# Sequence variants of a minibinder against CinA

The target, competence/damage-inducible protein CinA from Porphyromonadaceae: MDELKLEEQIGKILRHKGLSIATAESCTVGSICAQIGRVAGASDYLQGGIIAYQAELKDELLGVPLSLIEKHHVVSREVAEAMALGVSERLHTDIGIASTGIAGPTGGDSIRPVGTVWLAAVWHHPEGDRLRCKQLHLMGNRTENIAKAAEEALYLVIDLLQSTDPSTEQ

The starting design, a 79-residue minibinder: DDDDNEDDMPFRFSFLNGDGEKRLYVMDSERGYNAYMLELADDFTLEELARQARRRLGGRFDERDYRLLRRAMDRFLRQ

Structure prediction before any mutation:
Amino acid sequence: MDELKLEEQIGKILRHKGLSIATAESCTVGSICAQIGRVAGASDYLQGGIIAYQAELKDELLGVPLSLIEKHHVVSREVAEAMALGVSERLHTDIGIASTGIAGPTGGDSIRPVGTVWLAAVWHHPEGDRLRCKQLHLMGNRTENIAKAAEEALYLVIDLLQSTDPSTEQ
Amino acid sequence: DDDDNEDDMPFRFSFLNGDGEKRLYVMDSERGYNAYMLELADDFTLEELARQARRRLGGRFDERDYRLLRRAMDRFLRQ
């Protein structure tokens, strides 16, 4: 086998390690959860996901304080981290993966142009929380950006799961 | 020993390091939200973090939570 699909790789690792995962999605609108969930037997490790498309719902559903959103902007590392922590707490998982960003074709500004997406993946490891974050600068249309962001989120989860040091590996 | 009951505690303390920027997220597990986030200086201390927790969380932050915070900090610093 040359390569498994990303969602198959994630499932294999999660099952081997006995870990669960949940997704917190804004601009990807459930595409991360859907990609992970298309693997037969995914219910063994995929707890579910929360789509918090509006800023207020990030507070209500994921516990991302509105003050954090106001301070750092909804498309930020800090909000993505809080979303990942929030979903893993709410759904009781070892892994939380989050996305927030601007898929387009509108909604950007000079600081955060269309295609800006923050991803965060947190692993509640017994030896300490582990984190991967990534800012994407996507150049496609809306549909392409959503699909690419979901793909990059899966890569980020795999990178996290293969880490040897908590939160200090980039 | 209190280690067996971490899942029963009202607060979770998540120390994160992103590109050298250290942060502490404090989750209120009973109420289901991130209570607050602190940006951490290089020389942060347990006593400072505990003082912030007492101010923000009030009487719900007790000695068991203090021990949990210390253990989370120790795990973070070992790495």

The site centered on a CinA helix where hydrophobic Leu85 lay among charged Arg77, Glu78, Glu81, Glu89 and Arg90. It was flanked by a target loop bearing Gly63 and Pro65 and a target strand bearing Asp129 and Leu131. The binder covered this surface with three strands, and the end of its second helix reached target Glu127.

All structures and outcomes here were computed from models of the interface, and none was measured. Each step mutated the best design so far, called the template, and was compared with it.

## Step 1: F13W+F76Y+Q79R

F13W+F76Y+Q79R came out behind the starting design in the prediction. Binder Phe13, in the first strand, and Phe76, in the second helix, had made no consistent target contact. The binder's terminal Gln79 had hydrogen-bonded to the backbone of target Glu127 and rested against Pro166. The variant could not be placed reliably on CinA, so the contacts did not identify the harmful mutation.

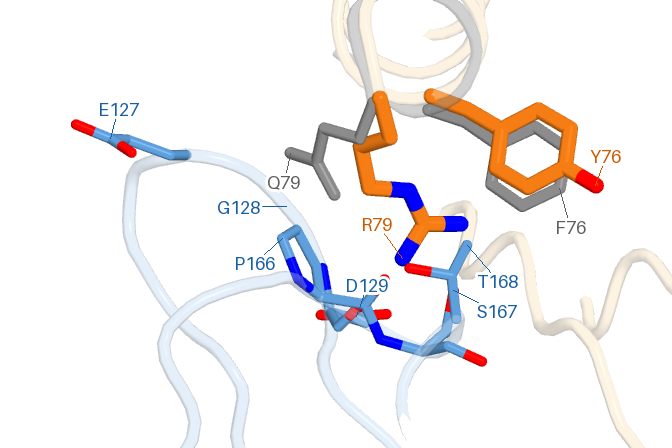
Q79R and F76Y overlaid on the template's pose near target Glu127 and Pro166, with old side chains gray, new ones orange and target residues blue. Dashes in these pictures mark polar contacts in a single prediction; the discussion ignores those that don't recur across predictions.

## Step 2: L16R

L16R fell far behind in the prediction. Binder Leu16, in the first strand, had nestled against target Leu85 and Leu131, whereas the arginine variant had no dependable binding geometry. A long, charged side chain was probably hard to accommodate beside those leucines.

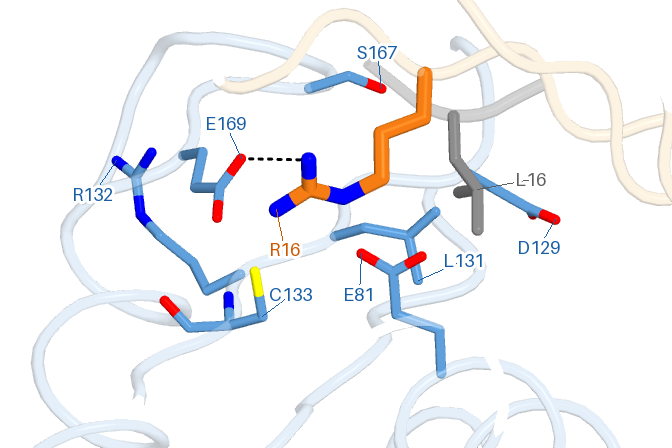
L16R with target residues including Glu81, Asp129 and Leu131.

## Step 3: F13W+S14E+F15K

The prediction put F13W+S14E+F15K far behind the template. Of these first-strand binder residues, Ser14 had been the most engaged, touching target Leu85 and hydrogen-bonding to Asp129. The variant's placement was uncertain. A glutamate at position 14 may have crowded the leucine and repelled the aspartate, but the accompanying mutations could also have contributed.

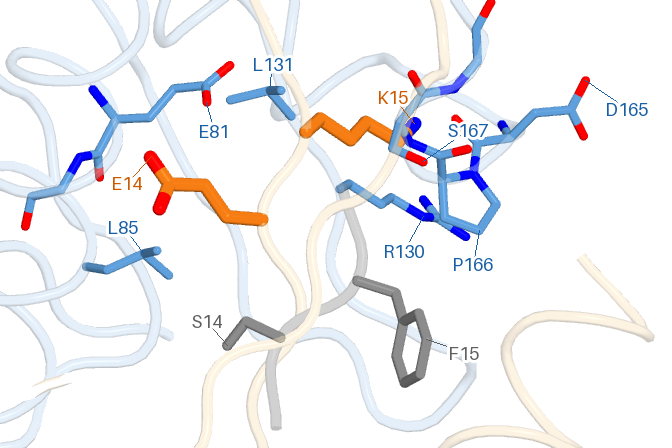
S14E and F15K overlaid on the template's pose near target Glu81, Leu85 and Leu131.

## Step 4: Y33R

Y33R came out far ahead in the prediction and became the template. Binder Tyr33, in the third strand, had only grazed target Gly63. Arginine lay against that glycine and formed a salt bridge with target Asp59, which likely explained the gain: its reach and charge suited an acid that tyrosine had left unpaired.

Elsewhere, binder Leu16 gained contact with target Val122, and binder Met27 with target Leu85, while binder Asn34 lost hydrogen bonds to the target backbone.

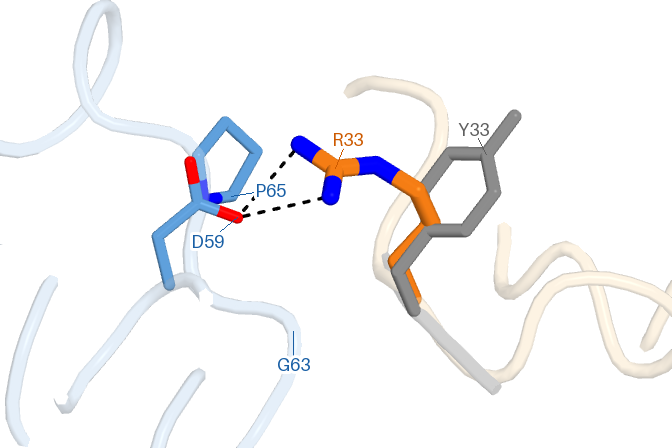
Y33R with target Asp59, Gly63 and Pro65.

## Step 5: R23E

With R23E, the design dropped far behind in the prediction. Binder Arg23, in the second strand, had formed a salt bridge with target Glu81 despite lying against the like-charged Arg77. Reversing the charge left no trustworthy model of the complex. Any attraction to target Arg77 was probably outweighed by losing the bridge and facing Glu81 and Glu78 with another acid.

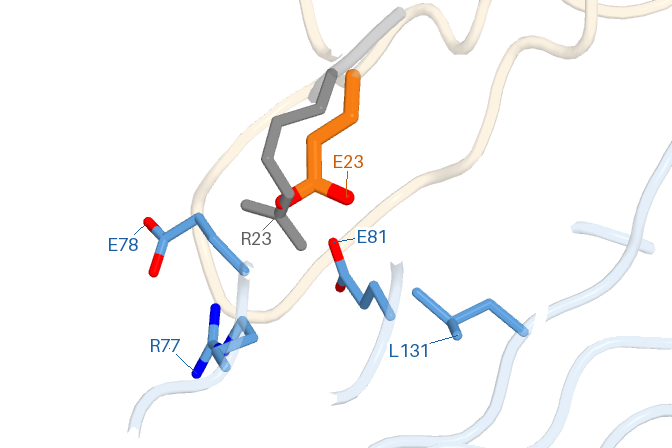
R23E overlaid on the template's pose near target Arg77, Glu78 and Glu81.

## Step 6: E39D

E39D finished behind the template in the prediction. Binder Glu39, in the third strand, had sat near the like charge of target Glu78. The shorter aspartate had no regular target partner, and binder Arg23 traded packing against target Arg77 for a salt bridge with Glu78. These seemingly helpful changes did not explain the result.

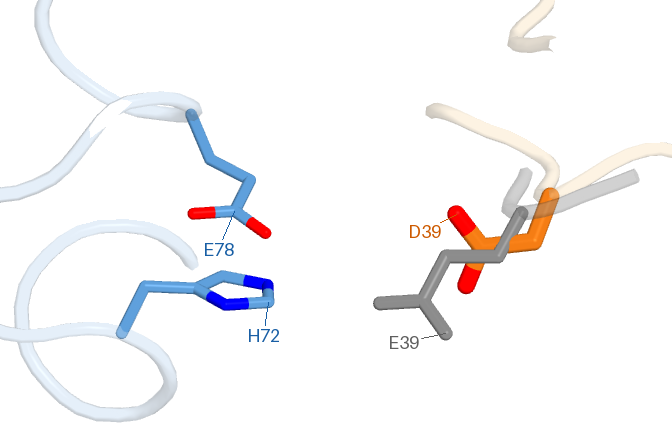
E39D with target His72 and Glu78.

## Step 7: M27S

M27S landed far behind in the prediction. Binder Met27, in the second strand, had covered target Leu85, and with serine the model settled on no convincing arrangement. A small polar side chain presumably could not replace methionine's nonpolar contact with the helix.

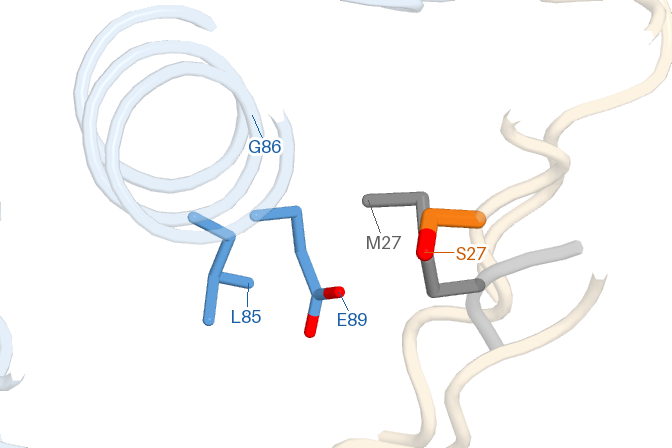
M27S with target Leu85, Gly86 and Glu89.

## Step 8: F15H+R31Q+Q79N

In the prediction, F15H+R31Q+Q79N came out far behind. Binder Phe15, in the first strand, and Arg31, in a loop, had merely brushed target Asp129 and Arg90, respectively, while binder Gln79 had leaned on target Pro166. The variant could not be positioned with confidence, and those modest contacts did not account for so large a loss.

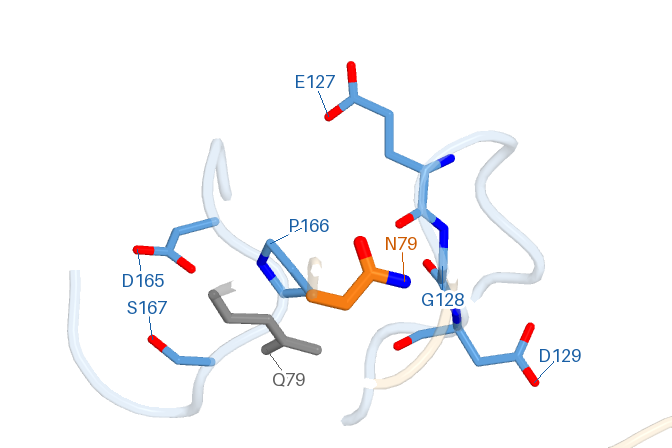
Q79N overlaid on the template's pose near target Glu127 and Pro166.

## Step 9: L16I

L16I left the design behind the template in the prediction. Binder Leu16 had touched target Leu85, Val122 and Leu131, but isoleucine retained only Leu131. Neighboring binder Ser14 also lost contact with target Leu85. Isoleucine branches closer to the backbone, so shape was a likelier cause than hydrophobicity.

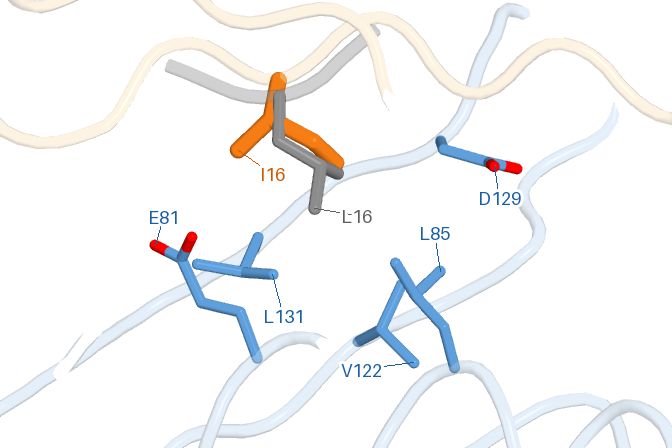
L16I with target residues including Leu85, Val122 and Leu131.

## Step 10: S29R

S29R moved the design far ahead in the prediction and joined Y33R in the template. Binder Ser29, in the loop between the second and third strands, had hydrogen-bonded to target Glu89. Arginine both packed against that glutamate and formed a salt bridge with it, plausibly benefiting from length as well as charge. Binder Asn34 also regained a hydrogen bond to the backbone of target Gly63.

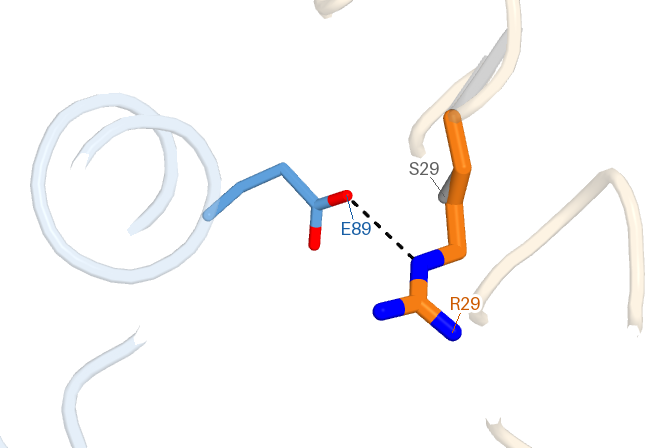
S29R with target Glu89.

## Step 11: F15W

The prediction placed F15W far behind. Either ring at this first-strand binder position only skimmed target Asp129. The losses lay elsewhere: binder Ser14 parted from target Leu85, binder Gly18 lost its backbone hydrogen bond to target Arg77, and binder Arg75 left target Glu127. The larger ring may have altered how the whole binder sat.

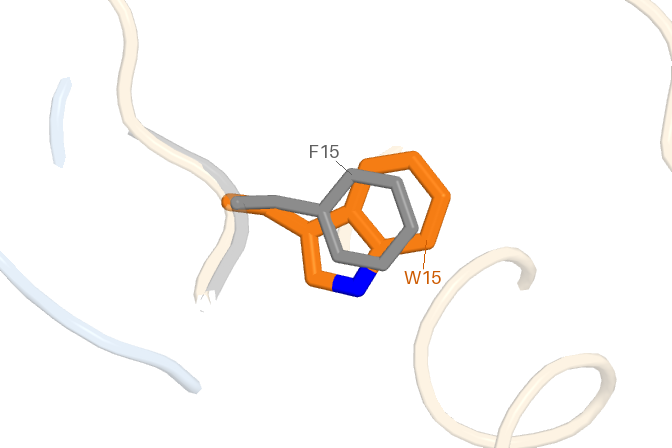
F15W, with no target residue near enough to be drawn.

## Step 12: L16S+G18H+N34L

L16S+G18H+N34L came out ahead in the prediction, and all three mutations were carried forward. In the binder's first strand, Leu16 had by now been resting on target Glu81 and Leu131. Serine kept the Leu131 contact and hydrogen-bonded to target Arg77 and Glu81. Binder His18 replaced glycine's backbone hydrogen bond to target Arg77 with packing against Arg77, Trp118 and Cys133.

In the third strand, binder Leu34 gave up asparagine's side-chain hydrogen bond to target Gly63 but preserved the backbone pairing there and the contact with Pro65. Binder Arg12 switched its salt bridge from target Glu89 to Asp129, and binder Arg23 lost its bridge to target Glu81. The added contacts around target Arg77 may have helped, but no mutation was tested alone.

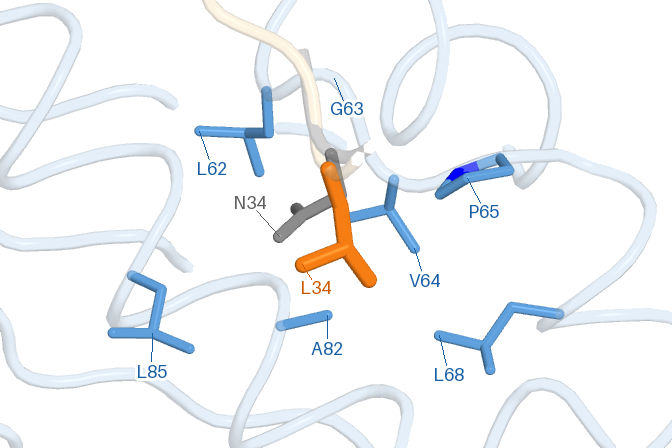
N34L with target residues including Leu62, Gly63 and Pro65.

## Step 13: S14N+H18D+R29K

S14N+H18D+R29K ended up behind in the prediction. In the first strand, binder Asn14 kept serine's packing but lost the hydrogen bond to target Asp129, and binder Asp18 lacked histidine's contact with target Trp118. In the loop, binder Lys29 touched target Glu89 without arginine's salt bridge. Each mutation removed an interaction, so their shares of the loss could not be separated.

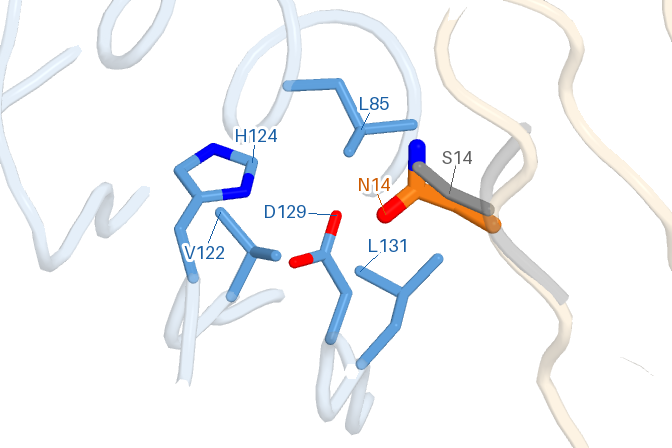
S14N with target residues including Leu85, His124 and Asp129.

## Step 14: S16L+M27W+A50V

The prediction put S16L+M27W+A50V behind the template. Restoring binder Leu16 exchanged the hydrogen bonds to target Arg77 and Glu81 for contact with Leu85. Binder Trp27 lost methionine's hold on target Leu85 and spread over Gly63, Gly86, Glu89 and Arg90. Binder position 50, in the first helix, had no lasting target contact before or after.

Binder His18 also lost contact with target Trp118. The broader aromatic packing may not have repaid these losses, though no single cause was isolated.

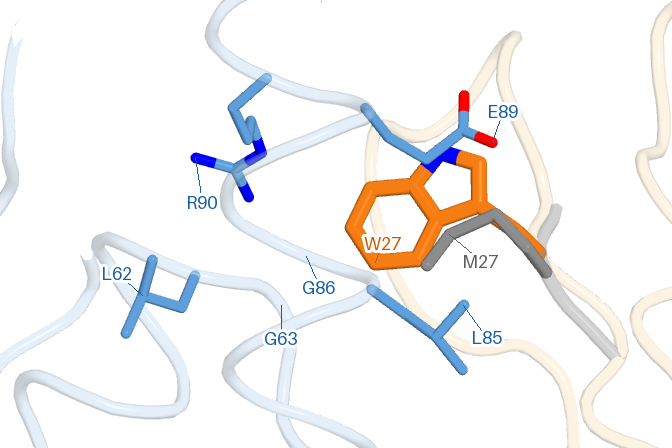
M27W with target residues including Gly63, Leu85, Glu89 and Arg90.

## Step 15: N17M

N17M came out about level in the prediction and was not kept. Asparagine and methionine at this first-strand binder position both made only glancing contact with target Arg77, consistent with a minor role for the side chain.

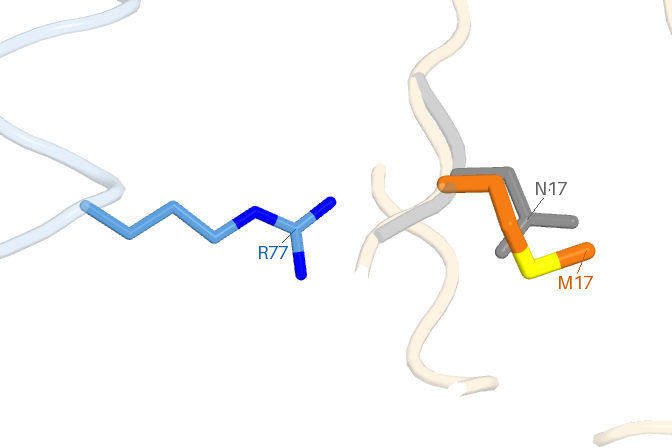
N17M with target Arg77.

## The final design: L16S+G18H+S29R+Y33R+N34L

The best design overall was the template from step 12: DDDDNEDDMPFRFSFSNHDGEKRLYVMDRERGRLAYMLELADDFTLEELARQARRRLGGRFDERDYRLLRRAMDRFLRQ

It came out far ahead of the start in the prediction, with a confidently modelled interface.

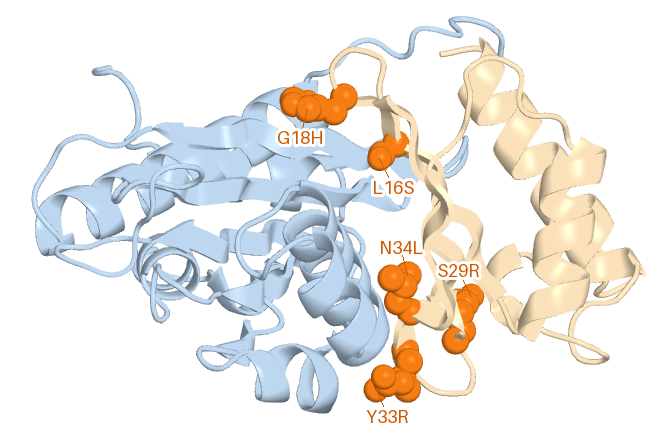
The final complex, with CinA pale blue, the binder pale orange and side chains that differ from the start as orange spheres.

## What CinA wanted from a binder

The clearest predicted gains came from arginines reaching target acids: binder Arg33 to Asp59, and binder Arg29 to Glu89. At the center, the favored design covered target Leu85 with binder Ser14, Tyr25 and Met27. The results suggested a small hydrogen-bonding residue at position 14 and a flexible nonpolar one at 27, while Tyr25 was never varied.

The predictions favored binder Ser16, His18 and Leu34 as a set. These supplied a hydroxyl for target Arg77 and Glu81, a ring against target Trp118, and a nonpolar side chain beside target Pro65, with the backbone still paired to Gly63.

They disfavored arginine or isoleucine at binder position 16, glutamate at 23, serine at 27, aspartate at 39 and tryptophan at 15. Even conservative substitutions, or added bulk at a position that scarcely met CinA, could weaken predicted binding.